Reshaping a nanobody's interface with a DUF296 protein

The surface this nanobody covers, on a DUF296 domain-containing protein from an Acidobacteriota bacterium, spans one face of a helix and several nearby strands and loops. It mixes aromatic side chains with acidic and basic ones. All structures and effects on binding described here come from computational prediction, not experiment.

Target sequence: MKSQTFPQHRDHLLVLNPNDEFFACLTEFAKKTGIEGARFAAIGAFESSTVAYWNRETRQYENMEVSEQVEVASLSGSIGRSGDDVKIHAHAVLDRRYGSAIGGHLVRGVVYPTLEIFVVDYGTRLTRRMDDKTGLWLLDL

Starting nanobody: EVQLVESGGGLVQAGGSLRLSCVASGITISSNYIAWYRQPPGNERDWVATIILKYIFYADSVKGRFTVSRDNAKNTLYLQMNSLEPEDTATYYCWDKMNSIWGQGTLVTVSS

Here is the predicted structure of the unmutated complex.
């Protein structure tokens, strides 16, 4: 187990508009605002998205395209850095029109009509480092 | 069968220019999250630039000197490197977020 304590934080609210892409917009916001370590949660809707499952046997993501409008019932994750690179790790649960849900590791999300992202900015760096065993960008505490 | 292949590296004098290519197969460059990284000799891999759809982000150390572009017809991502410095010496890699796949790398050596 590894842990880190944050003495203080700032809160931000980011609202995405139609046709905004989740990762691009959050990356831009993080760079402009100087966020180096944060957590977030979001609610809203996507017009199209991609979620994935990490298969430890193949060490590859299995992508699932969601080419339909969905409700974003859950979207949470963290913002960290690898040097100057903003690393966003997000998981989502997406509700379809007739009550079924699909979820996993979020890869892409195009917003329609809105996504509300609540960010807790810790004011300190959360470092991500490529892990040779998994090929994943893991937190390095 | 996703594969990324870098090319265009070589030896160049300080102040010179090179253009690197990253050719993709099994994925479509225009719809993906692709990044350039570099690994200087004896050091860890450093981020260089990222393209996400229409958005392009650069590391501060290369901003203004390096330019990312793509050719969708050739399914190729480019890194134009100008005003090269000895500190730019590294093996350059492209990386695809969707599949977590690295290319094999292309070596750039900048001599003084």
């Amino acid at each position: 187990m590894k842990s880190q304590t944050f003495p203080q934080h700032r809160d931000h609210l980011l609202v995405l508009n139609p046709n905004d892409e989740f990762f691009a917009c959050l990356t831009e916001f993080a760079k402009k605002t100087g966020i180096e370590g944060a957590r977030f949660a979001a609610i809203g809707a996507f017009e199209s998205s991609t979620v994935a499952y990490w298969n430890r046997e193949t060490r590859q993501y299995e992508n699932m395209e969601v080419s339909e409008q969905v409700e974003v019932a859950s979207l949470s994750g963290s913002i960290g850095r690898s040097g100057d690179d903003v690393k966003i790790h997000a998981h989502a649960v997406l509700d379809r029109r007739y009550g079924s849900a699909i979820g996993g590791h979020l890869v892409r999300g195009v917003v329609y009509p809105t996504l509300e992202i609540f960010v807790v900015d810790y004011g300190t760096r959360l470092t991500r480092r490529m892990d040779d065993k998994t090929g994943l960008w893991l937190l390095d505490l | 069968e996703v594969q990324l292949v870098e090319s265009g590296g070589g030896l160049v004098q300080a102040g010179g220019s090179l253009r690197l290519s990253c050719v993709a197969s099994g994925i479509t460059i225009s719809s993906n999250y692709i990044a350039w990284y570099r690994q200087p000799p004896g050091n860890e891999r450093d981020w260089v630039a990222t393209i996400i759809l229409k958005y392009i982000f650069y590391a501060d150390s290369v901003k203004g000197r390096f330019t990312v572009s793509r050719d969708n017809a050739k399914n190729t991502l480019y890194l134009q490197m100008n005003s090269l410095e000895p500190e730019d010496t590294a093996t350059y890699y492209c990386w695809d977020k969707m599949n977590s796949i690295w290319g094999q790398g292309t070596l750039v050596t900048v001599s003084s």

Residues are numbered sequentially along each chain, not by an antibody scheme. Each design is built on the best so far, called the working design, and compared with it. Mutations are always in the nanobody.

We begin in CDR2 with L53K, replacing a leucine that rests against the target's Glu21. Predicted affinity decreases, and the model cannot place the nanobody reliably. A lysine beside a glutamate looks attractive on paper, so the contacts leave this result unexplained.

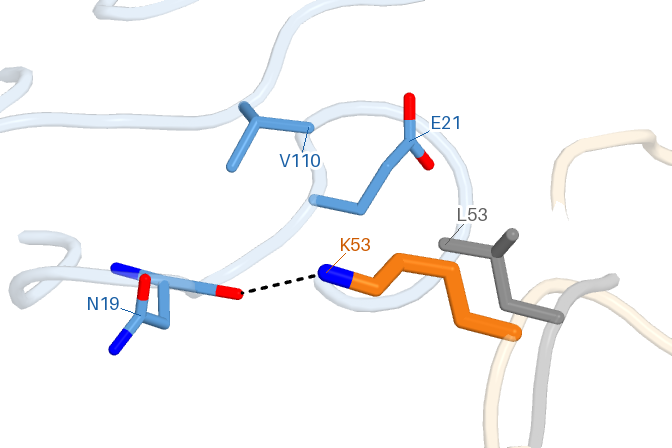
L53K near the target's Asn19, Glu21 and Val110, with the old side chain gray, the new one orange and target residues blue. Throughout, dashed lines are the polar contacts of just the one model drawn; the description keeps to bonds found in a majority of the models.

The next design pairs L53Q, at the same Glu21 contact, with N99T in CDR3, where asparagine grazes the target's Asn63. Predicted affinity increases, and this becomes the working design. Gln53 still lies against Glu21, while Thr99 makes a backbone-to-backbone hydrogen bond with the target's Tyr61. Threonine favors extended backbones, which may help it pair with that strand, though either mutation could be responsible.

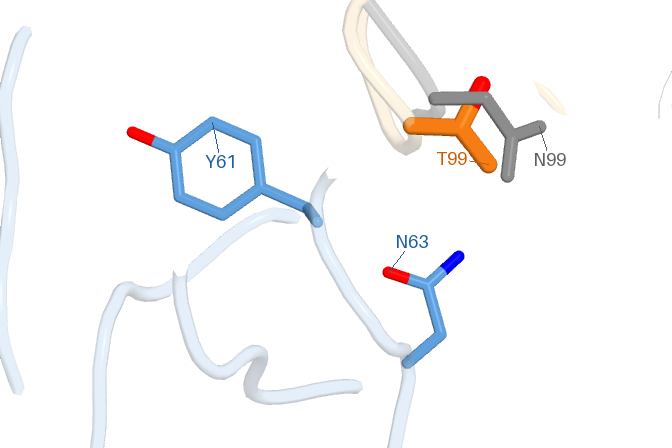
N99T with the target's Tyr61 and Asn63.

S100D changes a CDR3 serine that packs against the target's Tyr61. The result is a large decrease in predicted affinity, with no dependable binding pose. Holding a charge against an aromatic ring, partly shielded from water, may be costly.

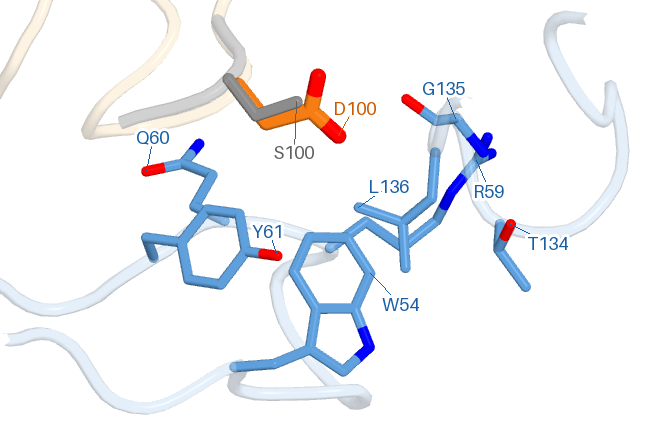
S100D overlaid on the earlier pose, near the target's Arg59, Tyr61 and Gly135.

S100N revisits that serine, together with A59G in CDR2, where alanine just brushes the target's Asp84. Predicted affinity increases, so both mutations are carried forward. Gly59 remains marginal. Asn100 keeps the Tyr61 packing and hydrogen-bonds to the backbone of the target's Gly135, a bond serine made in the starting design but not in the working one. Asparagine's amide can donate to a backbone carbonyl, as aspartate cannot, which plausibly helps, although A59G may contribute.

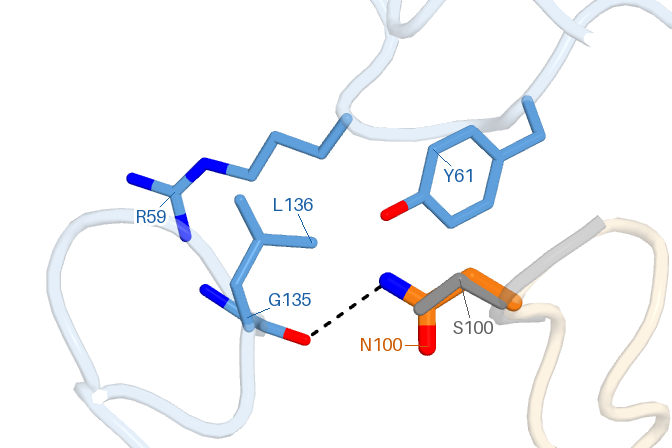
S100N among the target's Arg59, Tyr61, Gly135 and Leu136.

F57Y and K97R come next. In CDR2, Phe57 covers the target helix at Ala24, Thr27 and Glu28, while Lys97 in CDR3 leans on the same helix at Phe23. Predicted affinity decreases sharply. Tyr57 hydrogen-bonds to Glu28 and reaches Lys31 but leaves Ala24; Arg97 keeps Phe23 and bonds to the target's Ile88 backbone. Elsewhere, the nanobody's Asp60 loses its backbone bond to Asp84, and its Met98 loses contact with Arg108. The new hydrogen bonds seem to come at the expense of the wider fit.

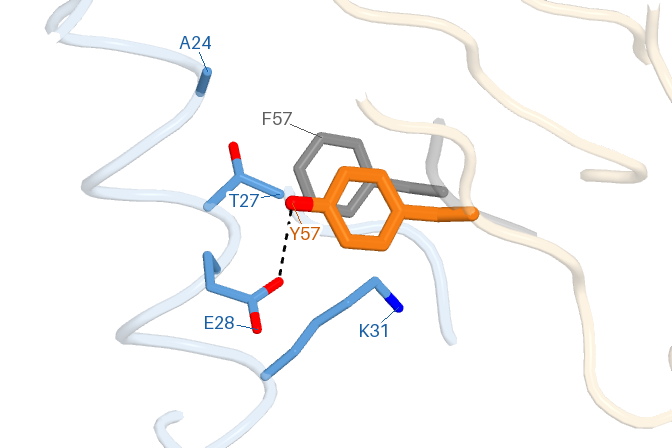
F57Y with the target's Ala24, Thr27, Glu28 and Lys31.

Another design combines Q53Y, at the contact with the target's Glu21, and K97D, at the contact with its Phe23. Here too predicted affinity decreases steeply, and no trustworthy pose emerges. Aspartate lacks the long hydrocarbon stem that lysine can lay against a ring, and tyrosine may crowd Glu21, but their effects cannot be separated.

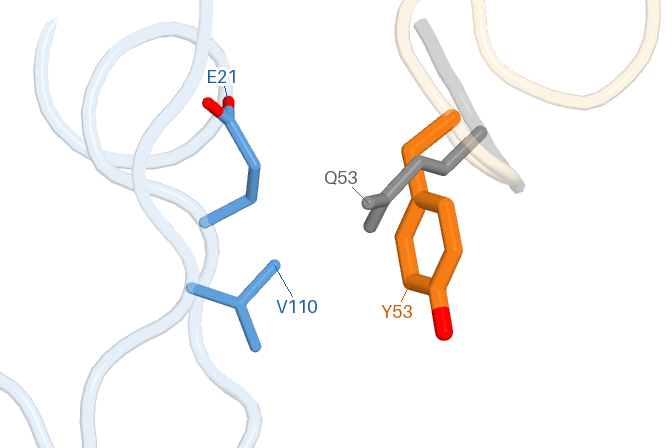
Q53Y beside the target's Glu21 and Val110.

S31Q in CDR1 and Y58D in CDR2 alter residues that only skim the target, at Arg108 and Lys31 respectively. Predicted affinity is essentially unchanged, and the working design stays. Both new side chains are just as peripheral, which probably explains why even an aspartate near a lysine brings nothing.

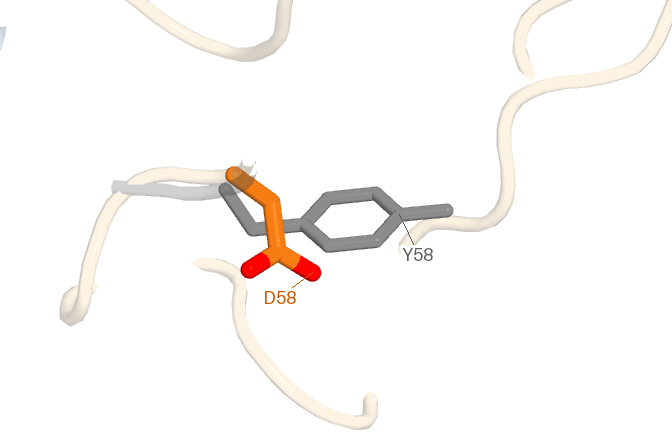
Y58D, with no target residue close enough to draw.

Y58W changes the same tyrosine near the target's Lys31, while W95I replaces a CDR3 tryptophan that packs against the target's Trp137. A large decrease in predicted affinity follows, and the pose becomes uncertain. Since position 58 accepted aspartate, the loss of broad ring-to-ring packing at position 95 is the likelier cause, though a bulky Trp58 could also interfere.

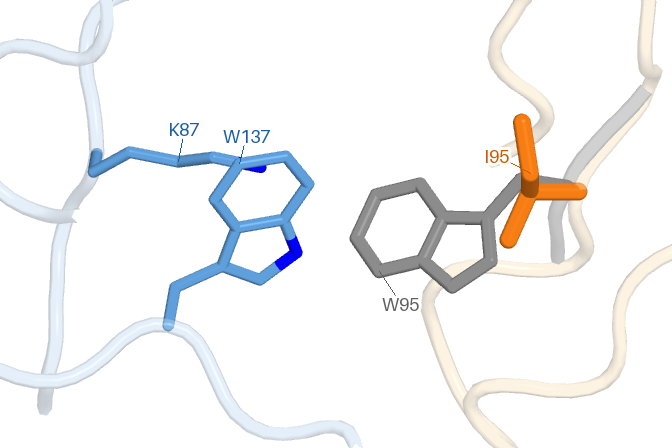
W95I overlaid on the earlier pose, with the target's Lys87 and Trp137.

N32H changes a CDR1 asparagine that has no consistent contact with the target. Predicted affinity increases, and the mutation joins the working design. His32 only lightly touches the target's Asn63, so the gain belongs to this mutation but the contacts do little to explain it.

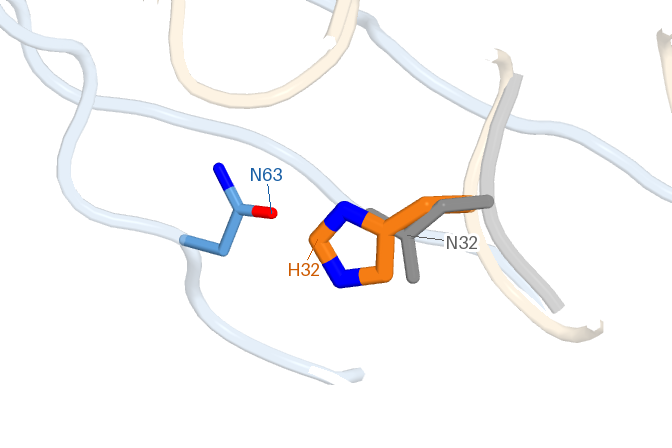
N32H near the target's Asn63.

Back at the target helix, Y55W replaces a CDR2 tyrosine resting on Ala24, and F57Q replaces the ring spanning Ala24, Thr27 and Glu28. This pair decreases predicted affinity. Trp55 covers Ala24 and Glu28, but Gln57 merely grazes Thr27, Glu28 and Lys31. A larger ring at position 55 apparently does not make up for the lost phenylalanine.

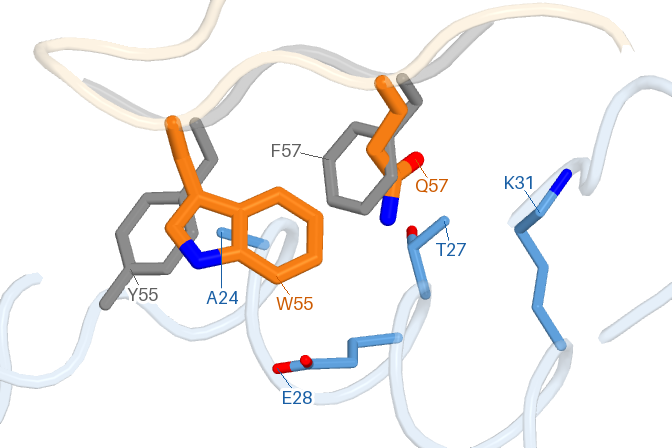
F57Q and Y55W with the target's Ala24, Thr27, Glu28 and Lys31.

I52R replaces a CDR2 isoleucine nestled against the target's Phe23 and Ala24, and Y58I accompanies it at the fringe near Lys31. Predicted affinity decreases markedly, with no convincing pose. A long, charged arginine probably suits that nonpolar patch poorly, although Y58I is not tested alone.

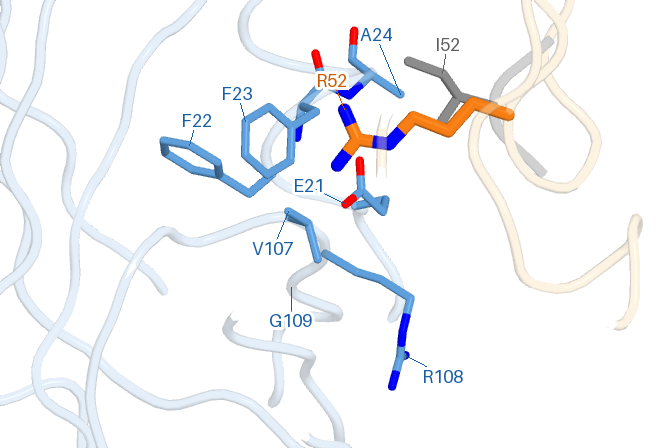
I52R overlaid on the earlier pose, near the target's Glu21, Phe23, Ala24 and Arg108.

Q53E alters the glutamine lying against the target's Glu21, and F57S shrinks the ring over Ala24, Thr27 and Glu28. The model predicts a decrease in affinity. Glu53 still touches Glu21, bringing like charges together, and Ser57 makes no lasting contact. The nanobody's Tyr55 shifts from Ala24 to Thr27 and Glu28, as if filling the vacancy. Repulsion and lost packing may both contribute.

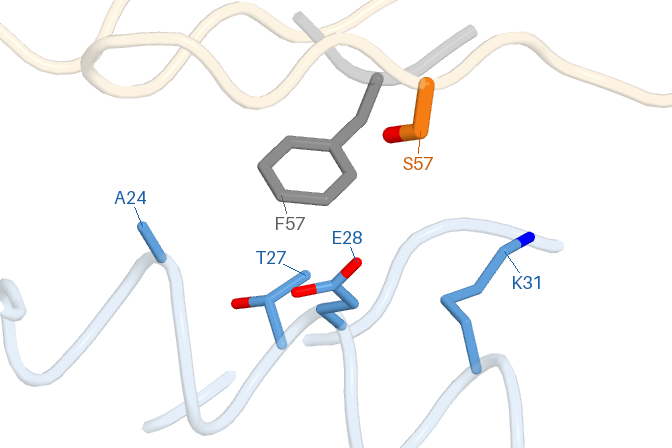
F57S with the target's Ala24, Thr27, Glu28 and Lys31.

I52K and F57S together replace the isoleucine on the target's Phe23 and Ala24 and the phenylalanine farther along the helix. Predicted affinity decreases greatly, and the nanobody finds no reliable placement. The previous design kept a pose despite F57S, which points toward the charge at position 52 as an added burden.

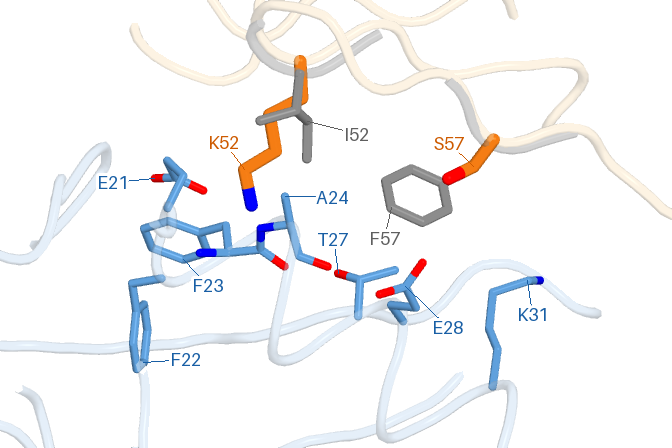
I52K and F57S overlaid on the earlier pose, along the target's Phe23, Ala24, Thr27 and Glu28.

Y33K replaces a CDR1 tyrosine that hydrogen-bonds to the target's Glu21 and packs against Glu21, Phe23 and Arg108. With it comes T99I, at the backbone pairing with the target's Tyr61. The decrease in predicted affinity is large. Ile99 preserves its backbone bond, whereas Lys33 keeps Phe23 and bonds to the target's Val107 backbone but gives up Glu21 and Arg108. Losing tyrosine's combination of ring and hydroxyl is the more likely cause.

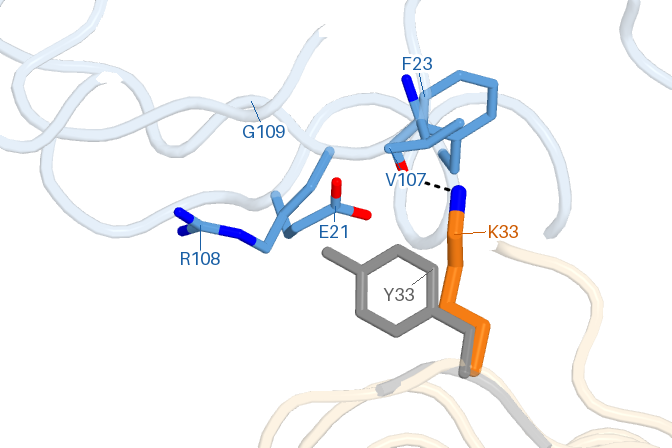
Y33K among the target's Glu21, Phe23, Val107 and Arg108.

I52R returns, now with Y55F. Both original residues touch the target's Ala24, and Ile52 also meets Phe23. Predicted affinity decreases substantially, leaving the pose unresolved. Y55F removes only a hydroxyl, and every design with a positive charge at position 52 has fared this way, so arginine is the main suspect.

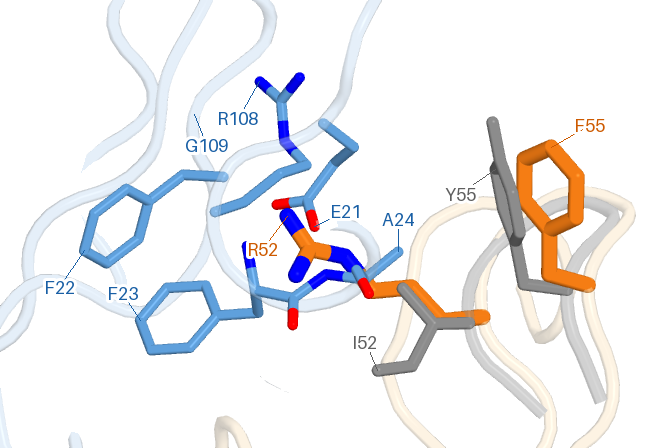
I52R and Y55F overlaid on the earlier pose, near the target's Glu21, Phe23 and Ala24.

The best design overall carries N32H, L53Q, A59G, N99T and S100N. Its predicted affinity is far higher than that of the starting nanobody, and its interface is modelled with confidence.

Final nanobody: EVQLVESGGGLVQAGGSLRLSCVASGITISSHYIAWYRQPPGNERDWVATIIQKYIFYGDSVKGRFTVSRDNAKNTLYLQMNSLEPEDTATYYCWDKMTNIWGQGTLVTVSS

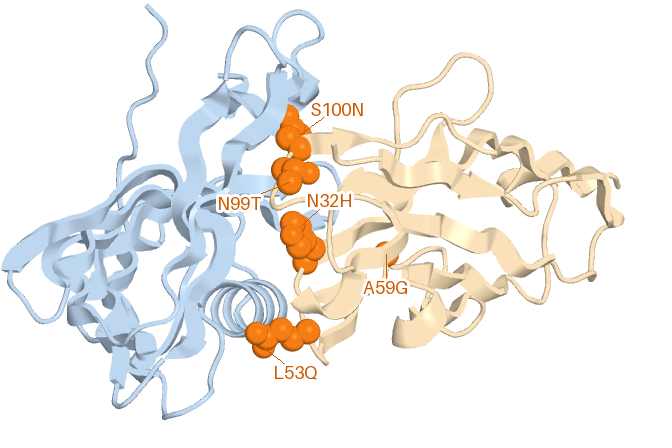
The final complex, with the target pale blue, the nanobody pale orange and side chains that differ from the start as orange spheres.

Against this target, the predictions favor nonpolar and aromatic cover for the helix: the nanobody's Ile52 on Phe23 and Ala24, Tyr55 on Ala24, and Phe57 across Ala24, Thr27 and Glu28. Beside the target's Glu21 they favor Tyr33 and a neutral Gln53. In CDR3 they favor Trp95 against Trp137, Lys97 left in place, Thr99 paired with the Tyr61 backbone, and an uncharged hydrogen-bonding side chain such as Asn100 near Gly135. His32 is also preferred, for unclear reasons.

The modelled interface also draws on nanobody residues never varied here. Met98 packs on the target's Thr50, Val107 and Arg108. In the framework, Tyr37 bonds to Asp85 and Lys87, Glu44 forms a salt bridge with Arg129, Trp47 lies on Asp84 and Asp85, and Trp102 meets Met130 and Trp137.

The predictions disfavor lysine at position 53 and aspartate at 100. On evidence from paired mutations, they also argue against positive charge at 52 and against replacing the aromatic residues at 33, 57 and 95, even when the replacement gains a hydrogen bond.